# An antibody Fv against a Bacteroidota four helix bundle protein

The surface this antibody covers combines helices and loops of a four helix bundle protein from Bacteroidota. Aromatic and aliphatic side chains face much of the heavy chain (HC), while a charged stretch faces its third loop and the light chain (LC). All structures here are models, so every effect on binding is a prediction and none is a measurement.

Target: MSTVGDIRLLSWVVDKLHEHKRKNKEQTNEAIASIHAAWSATYNYLRNEDGKYIPNEKLSNLWNEAARCTRLINAGLASQLQDKSRFWIHPELPRQNRILKLTEIMDEVERLNKKFIKKN

Starting Fv: VH: EVQLVESGGGLVQPGGSLRLSCAASGFEFHIADMSWVRQAPGKGLEWVSVITAEGLIDYADSVKGRFTISRHNSKNTLYLQMNSLRAEDTAVYYCARDDRKDPVWGQGTTVTVSS VL: DIVMTQSPSFLSASVGDRVTITCRASQGIDSYYLAWYQQKPGKAPKLLIYAASSLASGVPSRFSGSGSGTEFTLTISSLQPEDFATYYCQQDQLGYPTTFGQGTKLEIK

Co-folded model of the target and the binder:
């Protein structure tokens, strides 16, 4: 047993684990922020409209960014966010997933955040 | 007071059509997700259709191509257009606000499809 | 589609009894999307439990829910006369259409 060698290897492993955790936290935070931005903008739009669907490139782009930021963390959720992006430009195109409701998105974000905290 | 009131039910022959309405009050209708759920006499609950606040729509397989859900937000009204009606469509039809913690249901309107 | 199967379909019990109703899903579901409803004759369904175990507003504490995966239970710890009703489990799993169990009719003696 090499006490000096074991200490150096353990320190290197701890450093690599800290880098991995930090990158995952940054990715998770980016995903949460992008989902919240799209969610907030969509609700604000809906509260200020008379209820007619009008294609909205800004909303589509926000949901696309949310899908992009989420893809490596939760591919299933990212696919559902991509469906929302497509809806805001091309509502006639078939969805890949069943509907994800706006009222459920912040609960999913909170569950994503809890998973990250528990693993850390 | 949060309220949903369905109307438009009645007796119709097979192959006929009906349009159900649901008048909503006491909440922000334009940001709510709305559903239709039906219950055949003596039977359980069957989800029929949903329309989200964004306008995303889905249907149960049993009614696809025959039923059309829609909403008119400035009138606080949800609709279900039912075409090519069949005997198995006989049910009480409930309008519901979809919310995991605080759903709201109307008292239903009865549709009877019979010769 | 996710098929929800309740057991028993019919139950007769006395006031004060402990009653358990089981709901089985044809595949695993996230308990977050599992709900229980109560329906009395001539009335619309009423939410009792959401997220498998959370009591809805105004629901008496004698009602409780539990379970995960494919098996969920609704328990009434001390049955009251007003609890005679039909009970439905419901799933709203992301990616699947909403489905209900076939119902459990509870009669009070």
């Amino acid at each position: 047993m090499s006490t000096v060698g074991d200490i150096r290897l353990l320190s290197w492993v701890v450093d690599k684990l800290h880098e991995h955790k930090r990158k995952n936290k940054e990715q998770t935070n980016e995903a949460i922020a992008s989902i919240h931005a799209a969610w907030s903008a969509t609700y604000n739009y809906l509260r200020n409209e008379d209820g007619k669907y009008i294609p909205n490139e800004k909303l589509s782009n926000l949901w696309n960014e949310a899908a992009r930021c989420t893809r490596l963390i939760n591919a299933g959720l990212a696919s559902q966010l991509q469906d929302k992006s497509r809806f805001w430009i091309h509502p006639e195109l078939p969805r890949q997933n069943r509907i994800l409701k706006l009222t459920e998105i912040m609960d999913e974000v909170e569950r994503l955040n809890k998973k990250f905290i528990k693993k850390n | 007071e949060v309220q949903l009131v369905e109307s438009g039910g009645g007796l119709v022959q097979p192959g006929g059509s009906l349009r159900l309405s649901c008048a909503a009050s006491g909440f922000e209708f334009h940001i709510a997700d709305m559903s239709w759920v039906r219950q055949a006499p003596g039977k359980g609950l069957e989800w029929v259709s949903v329309i989200t606040a964004e306008g995303l729509i889905d249907y149960a397989d049993s009614v696809k191509g025959r039923f059309t859900i829609s909403r008119h937000n400035s009138k606080n009204t949800l609709y279900l257009q039912m075409n090519s009606l069949r005997a198995e469509d006989t049910a009480v039809y409930y309008c519901a606000r979809d919310d995991r913690k605080d759903p709201v249901w109307g008292q239903g309107t009865t549709v009877t499809v019979s010769s | 589609d996710i098929v929800m199967t309740q057991s028993p379909s019919f139950l007769s019990a006395s006031v004060g009894d402990r009653v358990t109703i089981t709901c089985r899903a044809s595949q695993g579901i996230d308990s977050y999307y599992l709900a229980w409803y109560q329906q009395k004759p001539g009335k619309a369904p009423k939410l009792l439990i959401y997220a498998a175990s959370s009591l809805a507003s105004g629901v008496p504490s004698r009602f409780s829910g539990s379970g995960s995966g494919t098996e969920f239970t609704l328990t009434i710890s001390s049955l009251q006369p007003e609890d005679f009703a039909t009970y439905y489990c419901q799933q709203d799993q992301l990616g699947y259409p909403t489905t209900f169990g076939q119902g459990t009719k509870l009669e009070i003696k």

Numbering is sequential along each chain. Antibody residues carry HC or LC, and unprefixed residues belong to the target. Each candidate is made from, and compared with, the best design so far, called the parent.

At the start, HC CDR-H1 lies against Y43, L46 and R47, and CDR-H2 reaches K84, F87, W88 and I99. CDR-H3 and the LC form salt bridges with K101, E104, D107 and R111.

## The light-chain edge and the heavy-chain loops

With LC D30E/G95P, the modelled interface deteriorates sharply. In the parent, LC D30 pairs with R111, and LC G95 grazes Q80 and R98. The candidate has no reliable pose to inspect. Glutamate keeps the charge, whereas proline restricts a flexible backbone, so the proline is a plausible but unproven cause.

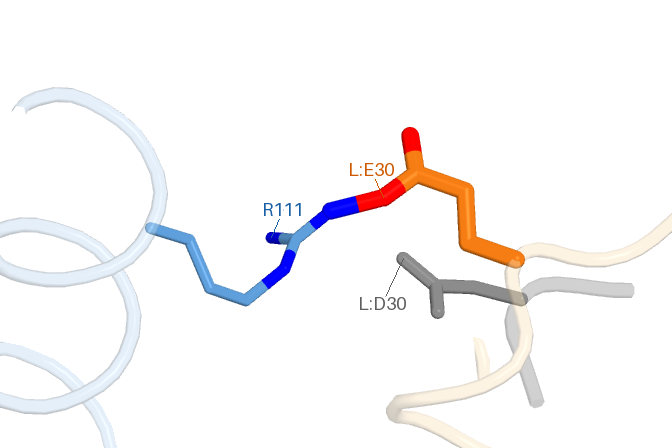
LC D30E beside target R111, with the old side chain gray, the new one orange and target residues blue. Only one of the repeated predictions is pictured each time, with dashes for its possible hydrogen bonds; the text counts only contacts that most of the models share.

HC T52F/LC Y33F is predicted to impair binding. HC T52 rests against I99, where a ring may not fit, and phenylalanine cannot reproduce the hydrogen bond from LC Y33 to E108. The model settles on no trustworthy arrangement, leaving both explanations open.

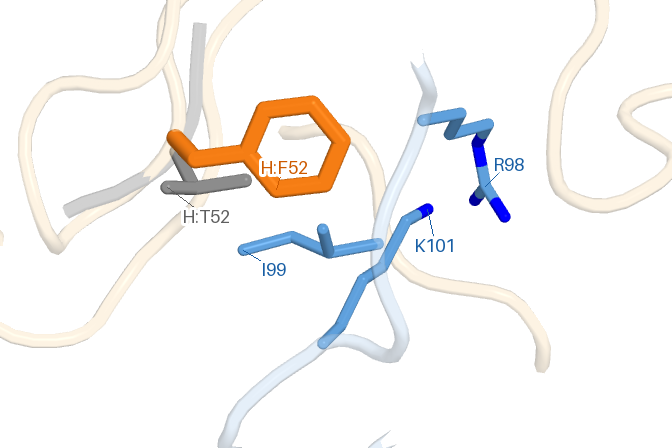
HC T52F with target R98, I99 and K101.

HC H30F/LC G95S is computed to be favorable and becomes the parent. Histidine at HC 30 packs only against R47, but phenylalanine also covers Y43 and L46, a patch that should suit a nonpolar ring. LC S95 remains as peripheral as the glycine. Elsewhere, HC D33 and HC D58 gain hydrogen bonds to the target backbone, while those to W88 and D107 lapse. The ring is the likelier contributor, although the mutations are not separated.

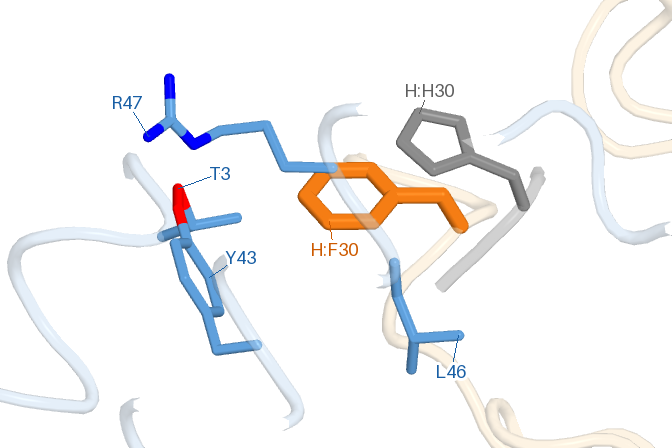
HC H30F with target Y43, L46 and R47.

## CDR-H2 and the loop around I99

HC V50Y/A53Y/D99S is predicted to be very damaging. HC V50 sits at the margin of I99 and K101, HC A53 near L46 and L102, and HC D99 near T103. Light contact need not mean spare room, and the tyrosines may crowd the interface, but no dependable pose emerges to test that idea.

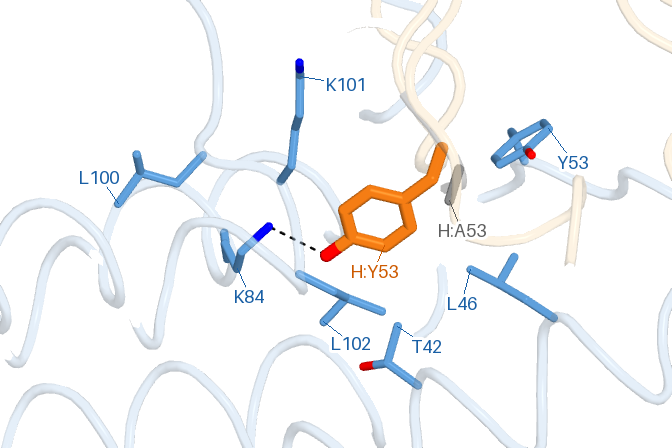
HC A53Y with target residues including L46, Y53, K101 and L102.

HC T52P/I57R/D98A is computed to be strongly unfavorable. Proline gives up the threonine's packing on I99 and K101, the backbone hydrogen bond from HC 57 to R95 disappears, and alanine removes the HC D98 salt bridge to K101. The antibody shifts, and HC L56 leaves F87 and I99. Any of these losses could matter.

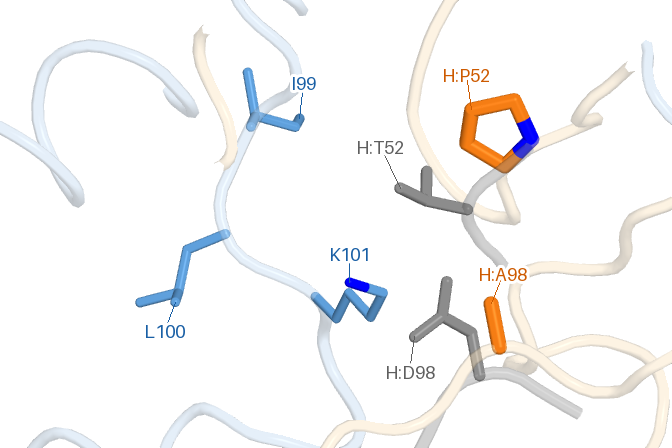
HC T52P and HC D98A with target I99, L100 and K101.

LC L94S is predicted to stabilize the complex and is carried forward. The leucine packs against Q80, L100 and E108, while serine merely brushes R98, so local contacts do not explain the gain. Farther away, HC E54 packs against K84 and recovers its hydrogen bond to W88, and framework HC R71 meets G51, though some other contacts go. The smaller residue may let the HC settle differently.

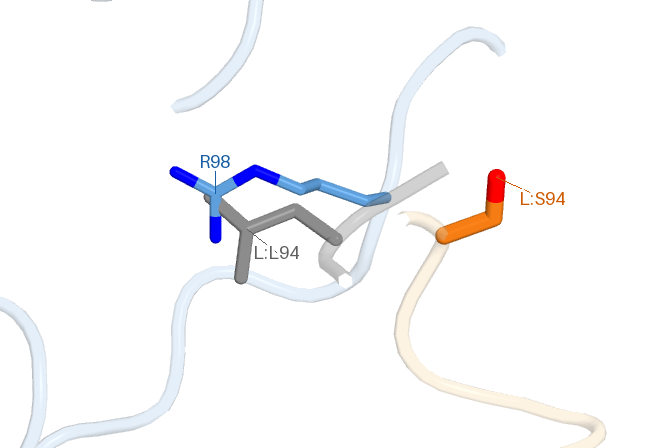
LC L94S near target R98, with the old binder laid onto the new pose.

HC L56G/R100H is predicted to impair binding severely. Glycine abandons the leucine's packing on F87 and I99. Histidine still hydrogen-bonds to D107 but, being shorter and mostly neutral, loses the arginine's salt bridges to E104 and D107. Nonpolar and electrostatic contacts thus weaken together.

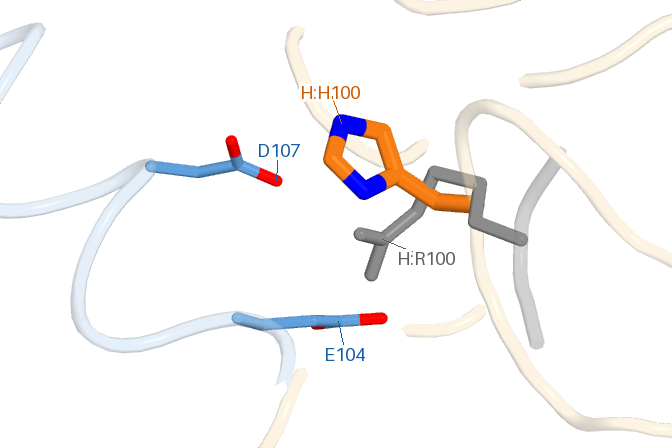
HC R100H with target E104 and D107.

## The surface around K84, F87 and W88

The modelled interface deteriorates greatly with HC E54G/G55I/LC S94D. HC E54 lies against T42, K84, W88 and L102, forming a salt bridge with K84 and a hydrogen bond with W88. Glycine keeps none of this. New packing from HC I55 on G51, K52 and Y53 evidently does not compensate, and LC D94 only skims R95.

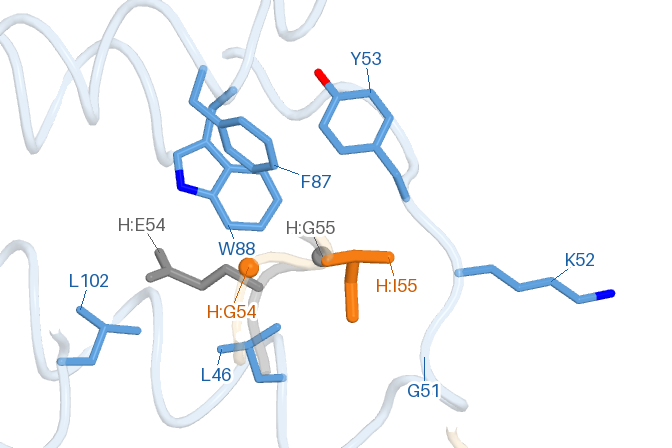
HC E54G and HC G55I with target residues including G51, K52, Y53 and W88.

HC L56I/LC Y32H/Y33I is computed to be unfavorable. Isoleucine at HC 56 retains F87 and I99 and adds R95. However, LC H32 loses the tyrosine's hydrogen bond to D107, and LC I33 no longer reaches R98. Framework contacts with D50 and G51 also vanish, so the cost may lie away from HC 56.

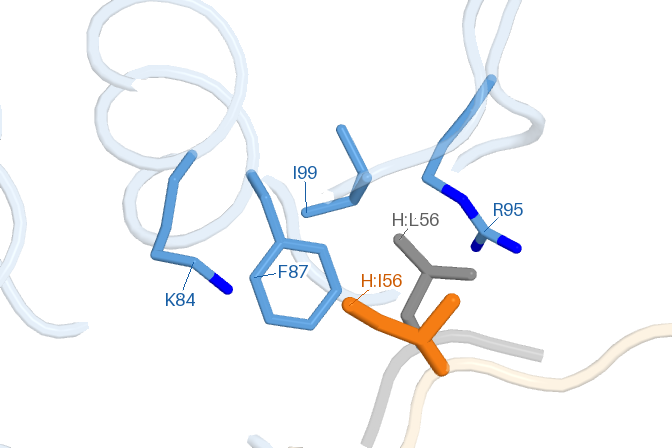
HC L56I with target K84, F87, R95 and I99.

HC E54D is predicted to destabilize the complex substantially. Aspartate keeps the K84 salt bridge but loses the W88 hydrogen bond and all of the glutamate's packing. This isolated mutation suggests that charge is insufficient here: the extra methylene apparently provides both reach and nonpolar contact.

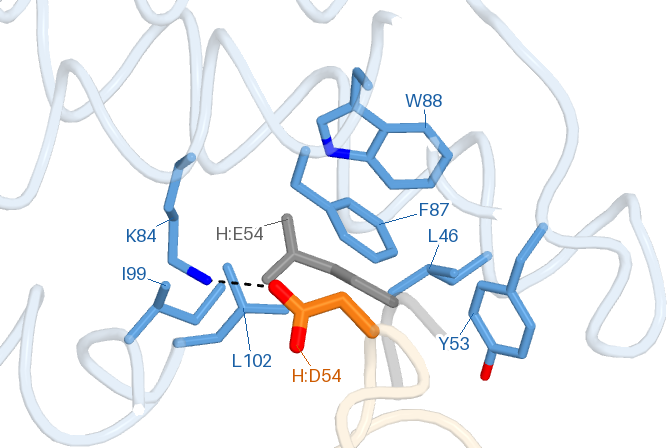
HC E54D with target residues including K84, W88 and L102.

## CDR-L3 and the CDR1 loops

LC Y32D/S95R/Y96N is predicted to be tolerated, with no clear gain, and the parent stays. The tyrosines' contacts are lost, with D107 for LC Y32 and with I99 and K101 for LC Y96. In the current parent, LC S95 packs on I99 and hydrogen-bonds to its backbone. LC R95 instead hydrogen-bonds with target R95 and packs on N97. Either these contacts compensate, or the tyrosines contribute little.

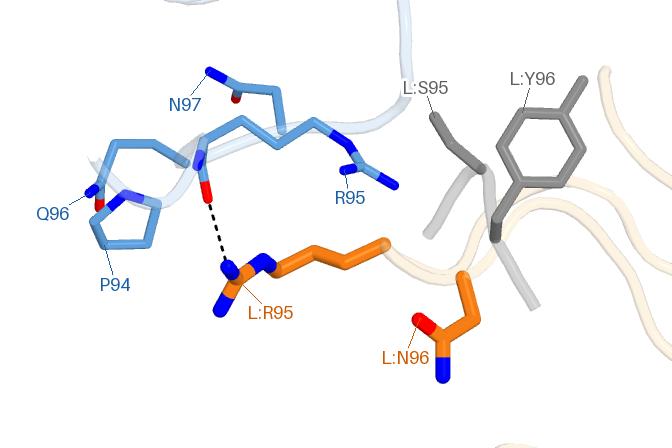
LC S95R and LC Y96N with target P94, R95, Q96 and N97, with the old binder laid onto the new pose.

HC D33N/LC S95F is predicted to be highly damaging. HC 33 loses its charge and trades packing on K101 for a hydrogen bond to T103. LC F95 cannot make the serine's side-chain hydrogen bond and rests on Q80, and the whole pose moves. Since the preceding candidate accommodates arginine at LC 95, size alone is an unlikely explanation.

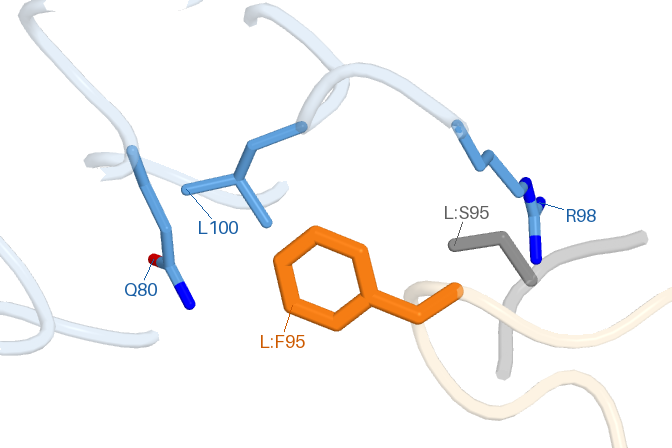
LC S95F with target Q80, R98 and L100, with the old binder laid onto the new pose.

For HC F30Q/LC Y33D, the computed effect is markedly unfavorable. Glutamine makes only glancing contact with L46 and R47, where the ring covers both along with Y43. LC D33 gives up packing on R98 and brings a negative charge close to E104. Lost packing and repulsion could each drive the accompanying shift in pose.

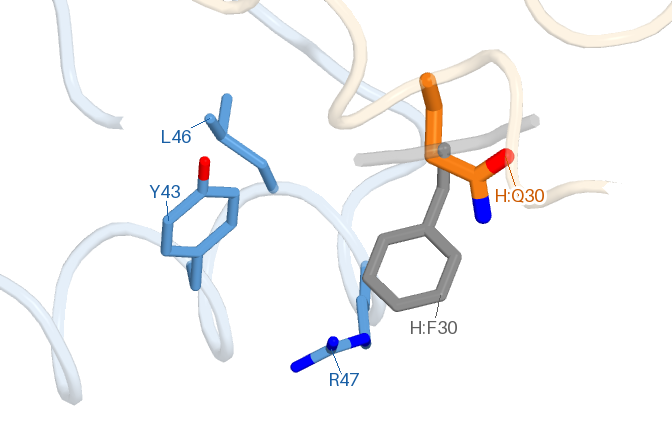
HC F30Q with target Y43, L46 and R47.

## F87 and the segment from N97 to K101

HC L56P/LC Y32K is predicted to impair binding heavily. Proline keeps I99 but loses F87. LC K32 exchanges the hydrogen bond to D107 for a salt bridge with E108, at the price of approaching R111. On a surface of mixed charge, a new ion pair can bring repulsion with it.

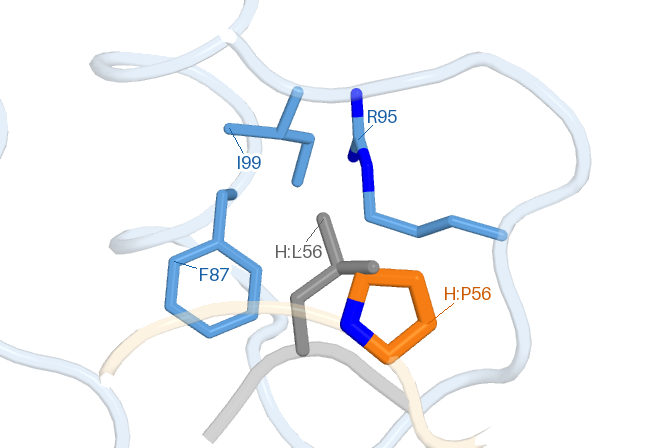
HC L56P with target F87, R95 and I99.

LC S95T leaves the modelled interface essentially unchanged, and the serine is kept. Threonine only grazes R98 and I99, without the serine's packing or its hydrogen bond to the I99 backbone. That bond therefore appears dispensable.

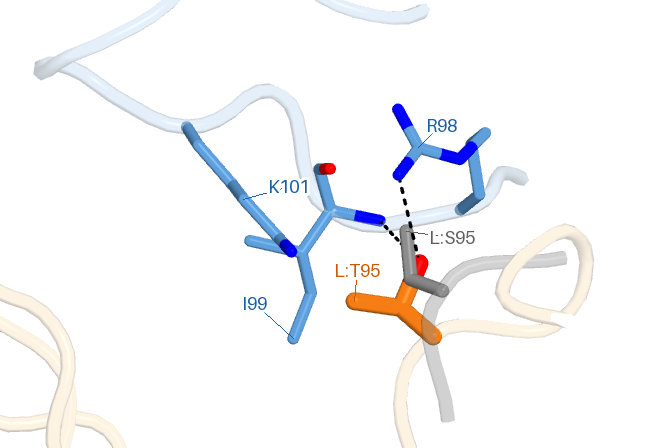
LC S95T with target R98, I99 and K101.

HC L56F/LC Q93N/S94L is predicted to be advantageous and becomes the parent. HC F56 keeps F87 and I99 and extends to R98, as its broader surface allows. LC 93 stays marginal. The restored LC L94 packs against Q80, N97, R98 and L100 and forms a backbone hydrogen bond with R98, while LC S95 switches from I99 to N97. Because removing this leucine helps in an earlier parent, its value may depend on its neighbors, or the other mutations may supply the gain.

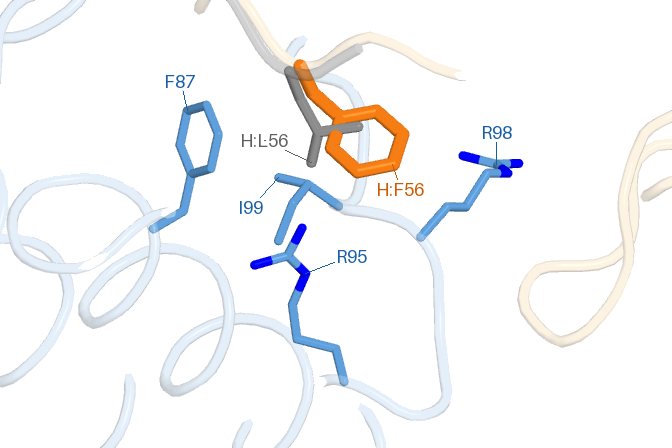
HC L56F with target F87, R95, R98 and I99.

HC F30Y/D33L/LC D92F is predicted to destabilize the complex drastically. It adds a hydroxyl to the ring on Y43, L46 and R47 and removes acids beside K101: HC D33 packs against that lysine, and LC D92 pairs with both it and R98. Lost charge complementarity is a reasonable guess, but without a credible pose no mutation can be singled out.

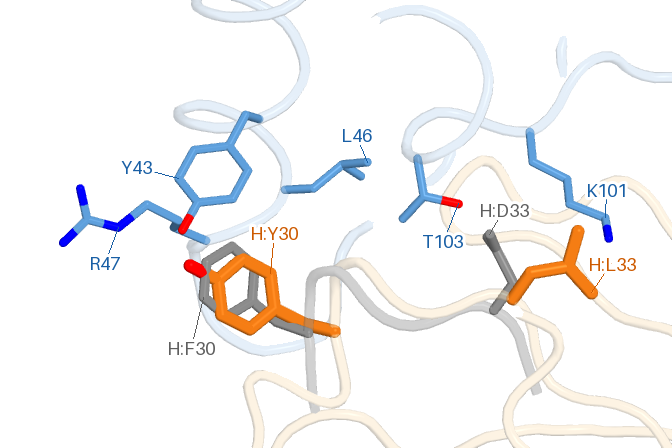
HC F30Y and HC D33L with target Y43, L46, R47, K101 and T103.

## The whole interface

The best design carries HC H30F/L56F and LC Q93N/G95S, with LC 94 back at leucine. Its interface is modelled with confidence, and it is predicted to bind far better than the starting Fv.

Final Fv: VH: EVQLVESGGGLVQPGGSLRLSCAASGFEFFIADMSWVRQAPGKGLEWVSVITAEGFIDYADSVKGRFTISRHNSKNTLYLQMNSLRAEDTAVYYCARDDRKDPVWGQGTTVTVSS VL: DIVMTQSPSFLSASVGDRVTITCRASQGIDSYYLAWYQQKPGKAPKLLIYAASSLASGVPSRFSGSGSGTEFTLTISSLQPEDFATYYCQQDNLSYPTTFGQGTKLEIK

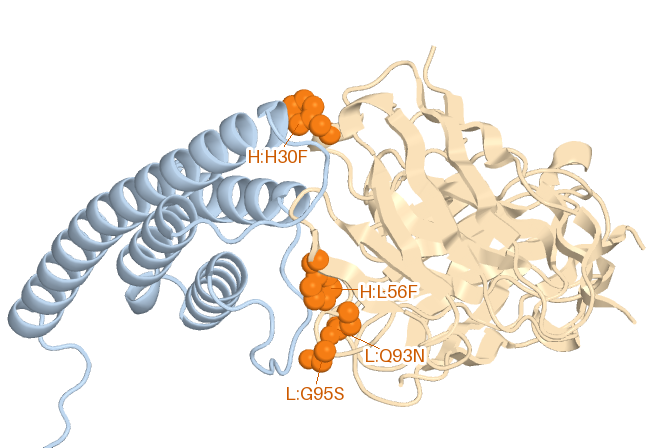
The final complex, with the target pale blue, the binder pale orange and side chains that differ from the start as orange spheres.

The predictions favor glutamate at HC 54, long enough to engage both K84 and W88, which is the clearest single-residue requirement. They also favor phenylalanine at HC 30, over Y43, L46 and R47, and at HC 56, over F87, R98 and I99, although that evidence comes from combined mutations.

Around these positions, the best model places acids at HC 98 and LC 92 against K101, and bases at HC 100 and HC 101 against E104 and D107. Framework residues HC 71 to 74 rest on D50 and G51. LC 95 accepts serine or threonine, while the preference at LC 94 appears to depend on context.

The predictions argue against shortening HC 54. More tentatively, they disfavor glycine or proline at HC 56, bulky rings at HC 50, 52 and 53, removal of the acids around K101, and new charges beside like charges on the target.